Student: The target is a DNA-binding response regulator from Bacillales: MKLLVAEDDLSVCEMLQLFFQKEQYNTTFVHDGLTAQRRLEQEDWDFVILDWMLPGKDGVSLCRDLRKQRETPIILLTARDQEQDRIQGLELGADDYVTKPFSPMELIARMKAVLRRYKASGTAGSELQGTSSSEGGEEPDNGFQTLKHKHITIQLEARTAIIQGHVITNLTPKEFELLCLFVRYPKKVFTREQLLESIWGYDYLGEERTVDVHIKRLRNKISVPDCSLIVTVWGVGYKLEE

The starting minibinder is: MSLPEMLLWVVGYEVQMRQYERAYERAIKNGSPEALMDAEDYKEHLEDLKRQYNQLMRRVKAAQ

Folding the sequences together gives this model.
Amino acid sequence: MKLLVAEDDLSVCEMLQLFFQKEQYNTTFVHDGLTAQRRLEQEDWDFVILDWMLPGKDGVSLCRDLRKQRETPIILLTARDQEQDRIQGLELGADDYVTKPFSPMELIARMKAVLRRYKASGTAGSELQGTSSSEGGEEPDNGFQTLKHKHITIQLEARTAIIQGHVITNLTPKEFELLCLFVRYPKKVFTREQLLESIWGYDYLGEERTVDVHIKRLRNKISVPDCSLIVTVWGVGYKLEE
Amino acid sequence: MSLPEMLLWVVGYEVQMRQYERAYERAIKNGSPEALMDAEDYKEHLEDLKRQYNQLMRRVKAAQ
Repeated sequence: MKLLVAEDDLSVCEMLQLFFQKEQYNTTFVHDGLTAQRRLEQEDWDFVILDWMLPGKDGVSLCRDLRKQRETPIILLTARDQEQDRIQGLELGADDYVTKPFSPMELIARMKAVLRRYKASGTAGSELQGTSSSEGGEEPDNGFQTLKHKHITIQLEARTAIIQGHVITNLTPKEFELLCLFVRYPKKVFTREQLLESIWGYDYLGEERTVDVHIKRLRNKISVPDCSLIVTVWGVGYKLEE
Repeated sequence: MSLPEMLLWVVGYEVQMRQYERAYERAIKNGSPEALMDAEDYKEHLEDLKRQYNQLMRRVKAAQ
């Protein structure tokens, strides 16, 4: 796979080069928007990763320009996590986006999800094609673990949640830890104090309503049709829906 | 985990820690109540990454 990455943080590029080499991706890194623009105009790419904030020309403008001529898969990297920014990127034709901070496994998982959708639309209408791709996605026994409950799958090393086949992004560290805790103990009703202790620790000086704010954010991010995942047990606390 | 895989994750942890440091600084600069809550979360995750990194570095030294 011929991959272009436009990212000005050289340490991020070094990390991605190592992890992408393990995936056997043929990766080219560029560090500014004008260089990225030239390489996108001069060559064909199988996948493109664009930082939103690039010197010279931003990633949104590059995405818009690329979409005028090509259907190449695009992921945007961004520090921005507002719904308006997400909608703007997707309306301009990005296939997905990943917020910083991210793990390299989170980015790879998102790239693979985009590629599955791209190949399914361009290859065949056969359901069996999707089953043959599962052989490459099940290498978690090399020190990677998953948590599973019903239609929820959590990939711990990638810090990724998959709910009814939908990849959930932009979980903060606390929101991810909350979800992991609920999936580990799916029948347990956690009090606010228990959640504070488990996630924030005994020495946390903040208020119990901190839990309520994080639960609200988590609920909004994992909301899917016909599924209420985190349930309020009035007067007691919170639990995972059975 | 092989020594080459351990060295891969050394870089992975170092870069992730730097990402969280930058996210923390940005959240502090923003200063809103929501951003300050995110900053505390980033700080705690950074401490967890540091513990995991230190454990990994000990395993790397033992394998050399």

Where do they meet?

Tutor: The binder's first helix lies along the target's hydrophobic Met15, Leu18 and Phe19 and its stretch from Pro101 to Met105. The second helix reaches the region around target Pro173. All structures and outcomes here are computed, with nothing measured in a lab.

Student: What do L8M and G12W do? Leu8 rests on target Leu18 and Phe19, while Gly12 grazes target Met15 and Phe19.

Tutor: The pair is computed to be favorable, and this design becomes the reference for comparison. Met8 keeps leucine's partners and adds target Lys22, while Trp12 meets target Met15, Phe19 and Pro104. Binder Arg18 gains a salt bridge and Glu5 loses one. Added packing may help, but neither mutation can be credited alone.

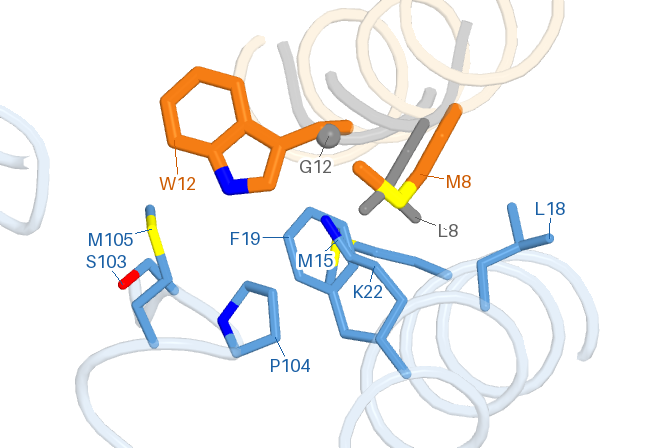
L8M and G12W near target Met15, Phe19 and Lys22, with old side chains gray, new ones orange and target residues blue. Each close-up shows one of several predicted models, with close polar atoms joined by dashes; the text counts only contacts that most of the models share.

Student: What about Y20L with H45E? Tyr20 touches target Pro101 and Pro173, and His45 touches target Arg159 and Pro173.

Tutor: That is a large predicted loss, with no reliable placement of the binder. Removing both rings may cost packing against the prolines.

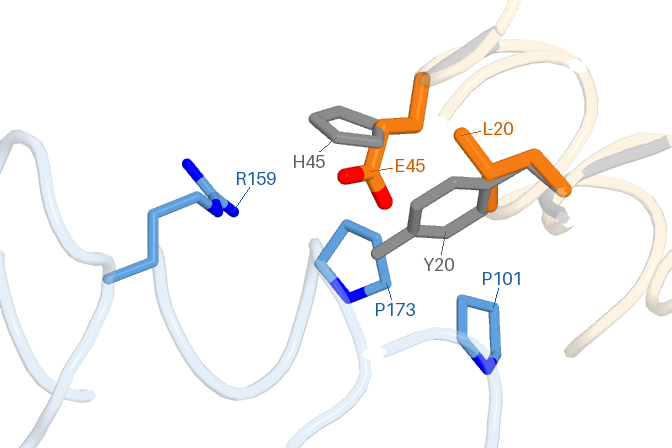
Y20L and H45E overlaid on the reference pose, near target Pro101, Arg159 and Pro173.

Student: And E5D with Q16M? Glu5 now lacks a steady partner, and Gln16 hydrogen-bonds to the backbone of target Phe102.

Tutor: They are predicted to stabilize the complex, so both join the reference. Asp5 forms a salt bridge with target Lys22, and Met16 lies against target Phe102 and Ser103. Either could outweigh the lost hydrogen bond and binder Glu34's lost bridge to target Arg217.

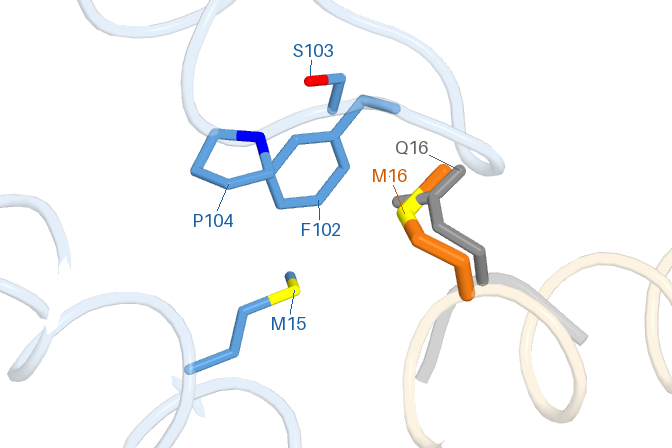
Q16M beside target Phe102, Ser103 and Pro104.

Student: How do V15I and R18A fare? Val15 nestles among target Ser11, Val12 and Met15; Arg18 bridges to target Asp9 and hydrogen-bonds to Ser11.

Tutor: They are computed to be strongly unfavorable, leaving the binding mode uncertain. Isoleucine may crowd a snug site, and alanine cannot make arginine's polar contacts.

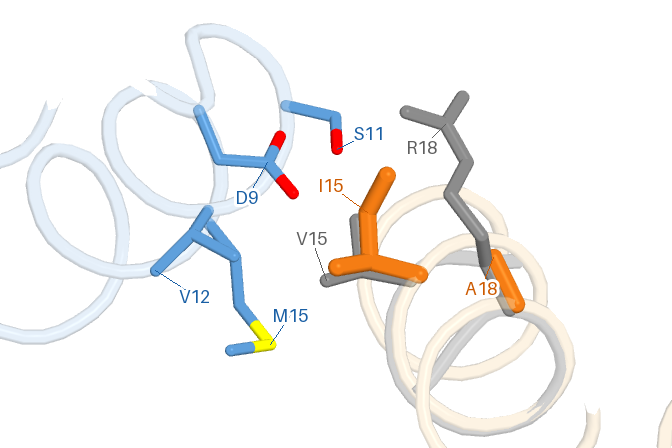
V15I and R18A overlaid on the reference pose, near target Asp9, Ser11 and Met15.

Student: What of M16Y with Y42L? Met16 touches target Phe102 and Ser103, while Tyr42 has no consistent contact.

Tutor: The predicted loss is large, and no dependable arrangement emerges. A rigid ring may fit poorly at 16, or Tyr42 may support the binder's own fold.

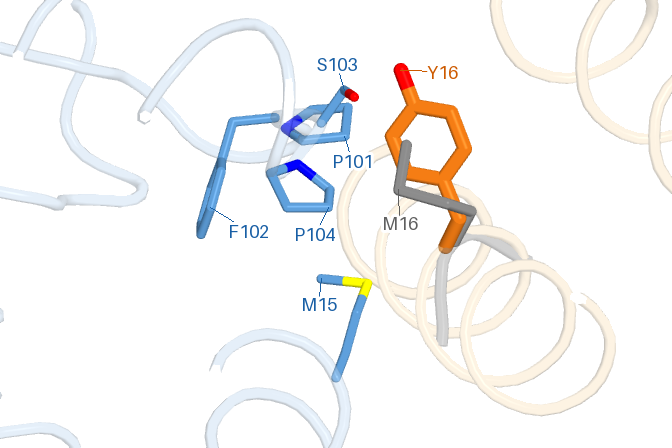
M16Y overlaid on the reference pose, near target Phe102 and Ser103.

Student: What does W12G do, removing the ring that lies on target Phe19 and Pro104?

Tutor: It gives a large predicted gain and becomes the reference. Gly12 only brushes target Met15 and Phe19, but the binder shifts, and Met16 trades target Phe102 for Pro104. Having no side chain may let the helix settle better. This hints that L8M drove the earlier gain, though the background has since changed.

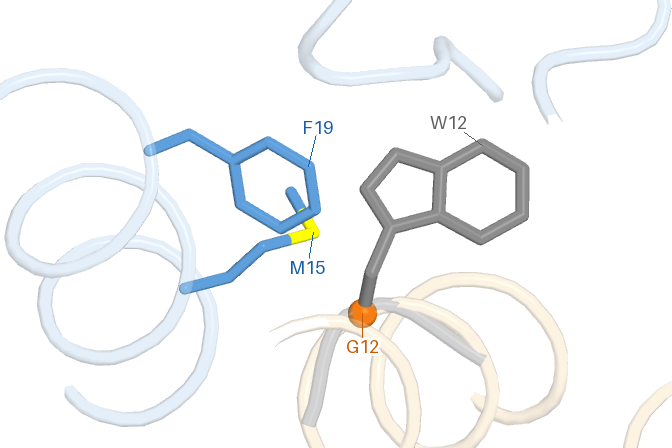
W12G near target Met15 and Phe19, with the old binder overlaid on the new pose.

Student: And Y24I, where Tyr24 makes no lasting target contact?

Tutor: It is computed to be neutral, so the reference stays. Ile24 finds no partner either, consistent with a position outside the interface.

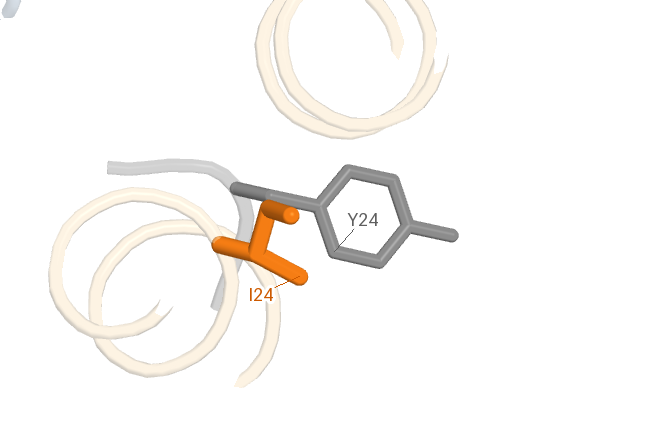
Y24I, with no target residue close enough to draw.

Student: How about M1H with M8V? Met1 grazes target Glu157, and Met8 contacts target Leu18, Phe19 and Lys22.

Tutor: Together they are predicted to destabilize the complex. His1 has no steady partner and Val8 keeps the same neighbors, so the contacts explain little. Valine's shorter reach or lower helix propensity might matter.

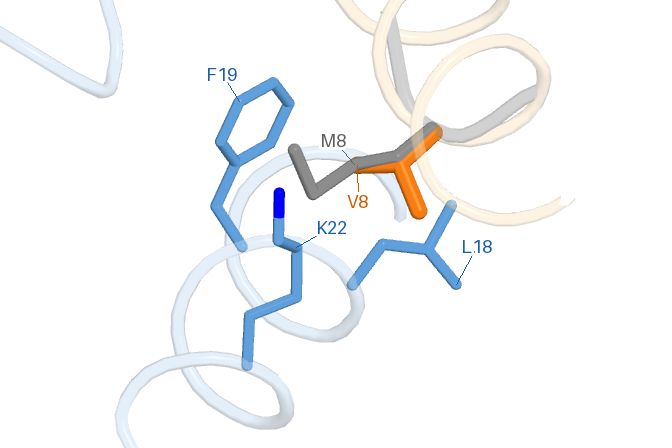
M8V near target Leu18, Phe19 and Lys22, with the old binder overlaid on the new pose.

Student: What if that same Met8 changes through M8Y, alongside Y42N? Tyr42 now just skims target Pro101.

Tutor: A large predicted loss follows, and the binder cannot be placed with confidence. Tyrosine may be too bulky at 8, or asparagine may weaken the second helix.

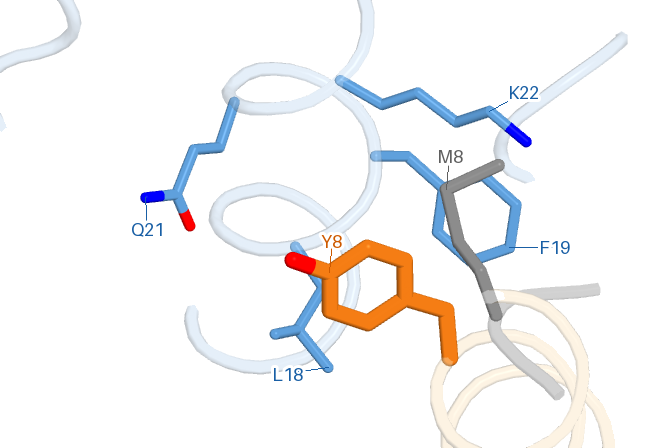
M8Y beside target Leu18, Phe19 and Lys22.

Student: And Q19W? Gln19 sits against target Pro101 and Phe102, hydrogen-bonding to the latter's backbone.

Tutor: This mutation is computed to be strongly unfavorable. Trp19 adds target Val12, Met15 and Lys100 as neighbors but loses the hydrogen bond. The binder shifts, bringing its Asp41 near the like-charged target Glu175. Broader packing apparently cannot replace a well-fitted polar contact.

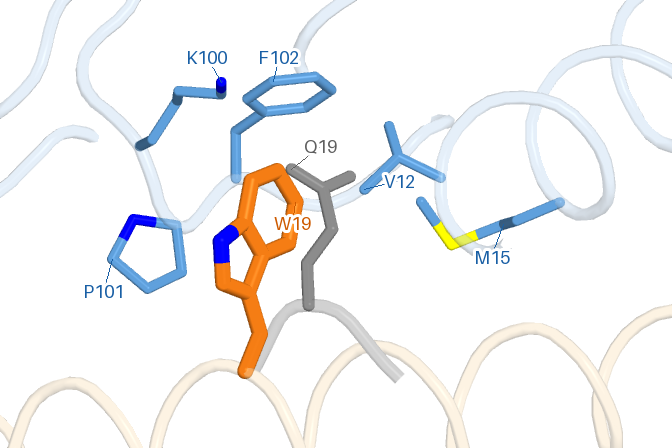
Q19W among target Val12, Met15, Pro101 and Phe102.

Student: What about replacing that glutamine through Q19V, together with D38W? Asp38 has no steady partner.

Tutor: The pair is predicted to destabilize the complex greatly, with no trustworthy pose. Valine also lacks glutamine's hydrogen-bonding amide, although Trp38 may contribute.

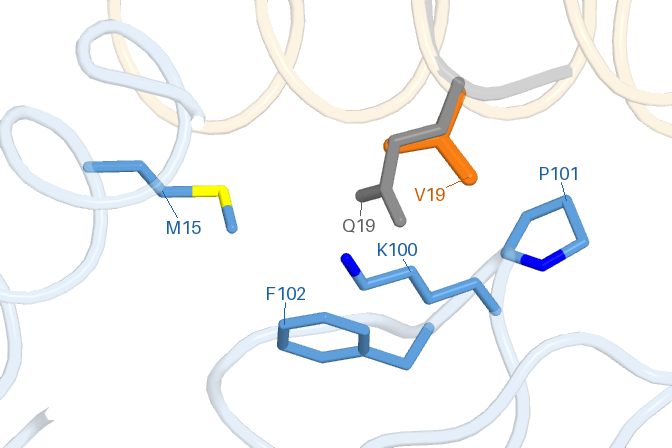
Q19V overlaid on the reference pose, near target Pro101 and Phe102.

Student: How do M16I and E44F compare? Met16 lies on target Ser103 and Pro104, and Glu44 on target Pro173.

Tutor: They bring a predicted loss. The binder shifts, with Ile16 keeping the same partners and Phe44 holding none. Branched isoleucine may fit less comfortably, or the lost proline contact may matter.

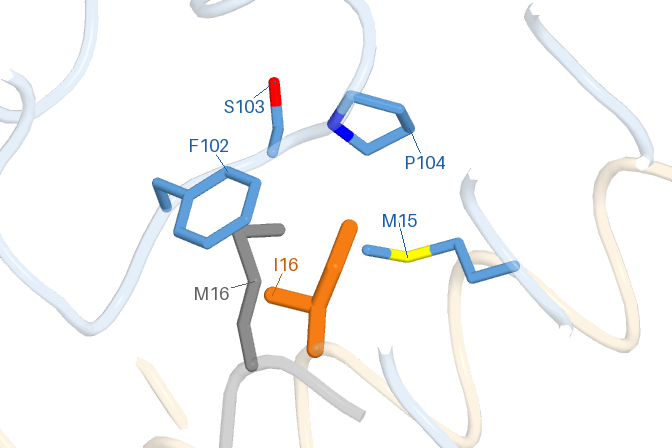
M16I beside target Ser103 and Pro104.

Student: And M1I, given Met1's faint contact with target Glu157?

Tutor: The prediction is essentially unchanged, and the reference stays. Ile1 brushes target Asn142 and Gly143, while binder Trp9 picks up target Phe144. The binder's tip seems to contribute little.

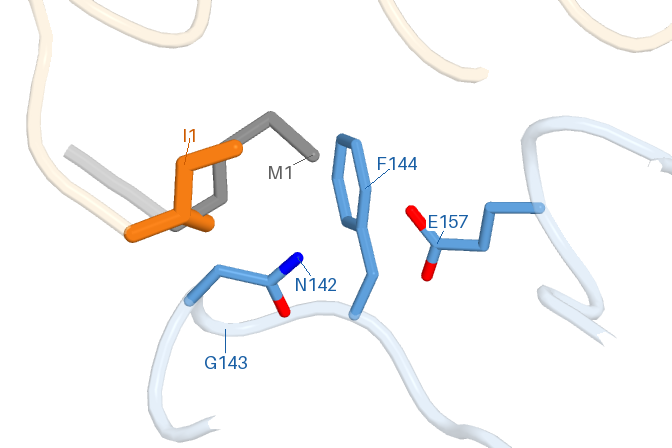
M1I near target Asn142, Gly143 and Glu157.

Student: What does W9F do? Trp9 covers target Phe19 and Met105.

Tutor: It is computed to be unfavorable. Phe9 keeps target Phe19 but exchanges Met105 for Phe144. The larger ring probably fills this patch better, and a new salt bridge from binder Asp41 to target Arg80 apparently does not compensate.

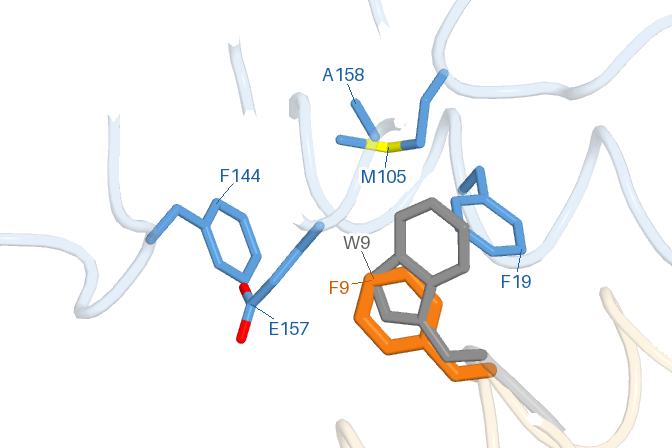
W9F among target Phe19, Met105 and Phe144.

Student: What about M16S with Y20L? Met16 contacts target Ser103 and Pro104, and Tyr20 contacts target Pro101.

Tutor: The result is a large predicted loss, without a well-defined pose. Both smaller side chains may give up packing. Both designs containing Y20L fare badly, but neither isolates it.

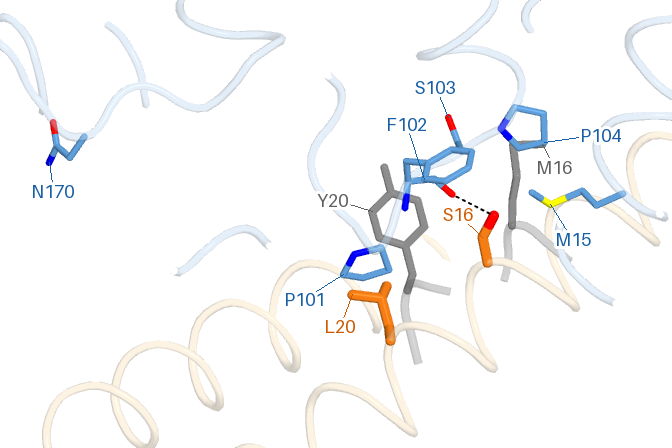
M16S and Y20L near target Pro101, Ser103 and Pro104.

Student: And E44Y, where Glu44 leans on target Pro173?

Tutor: It is predicted to be about neutral and is not carried forward. Tyr44 keeps that contact, while the binder shifts and its Asp38 bridges to target Arg217. A negative charge at 44 seems dispensable.

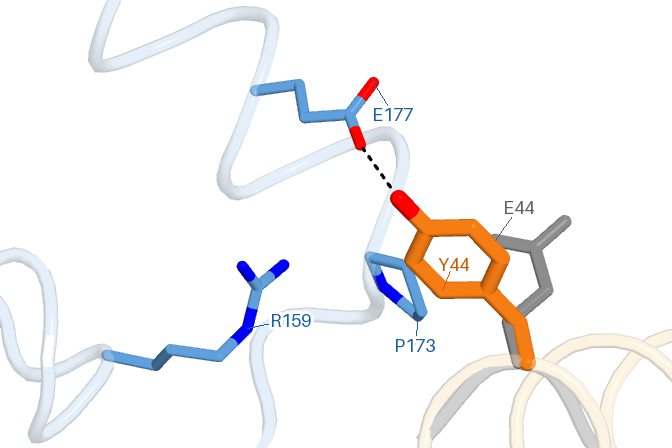
E44Y near target Arg159 and Pro173, with the old binder overlaid on the new pose.

Student: Which design is best overall?

Tutor: The one carrying E5D, L8M and Q16M, with Gly12 as at the start. It shows a large predicted gain over the starting design and a confidently modelled interface: MSLPDMLMWVVGYEVMMRQYERAYERAIKNGSPEALMDAEDYKEHLEDLKRQYNQLMRRVKAAQ

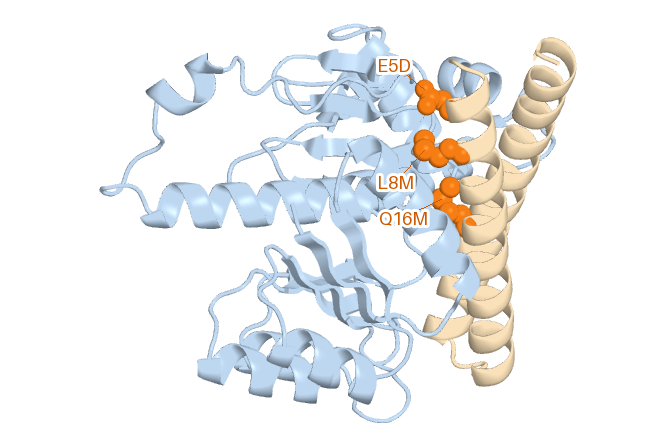
The final complex, with the target pale blue, the binder pale orange and side chains differing from the start as orange spheres.

Student: What does this target want from a binder?

Tutor: The predictions favor an interface carried by the first helix. Single mutations give the clearest evidence: Gln19 to hydrogen-bond with the backbone of target Phe102, a large Trp9 over target Phe19 and Met105, and tiny Gly12.

Paired mutations suggest flexible methionines at 8 and 16, compact Val15 with Arg18, aromatic Tyr20 on target Pro101, and Asp5 facing target Lys22. The model also places binder Glu44 and His45 on target Pro173, and pairs binder Arg22 and Asp48 with target Asp9 and Arg159, respectively.

The predictions disfavor tryptophan at binder positions 12 and 19, phenylalanine at 9 and, less certainly, beta-branched or aromatic replacements for Met8 and Met16. Positions 1, 24 and 44 appear more tolerant.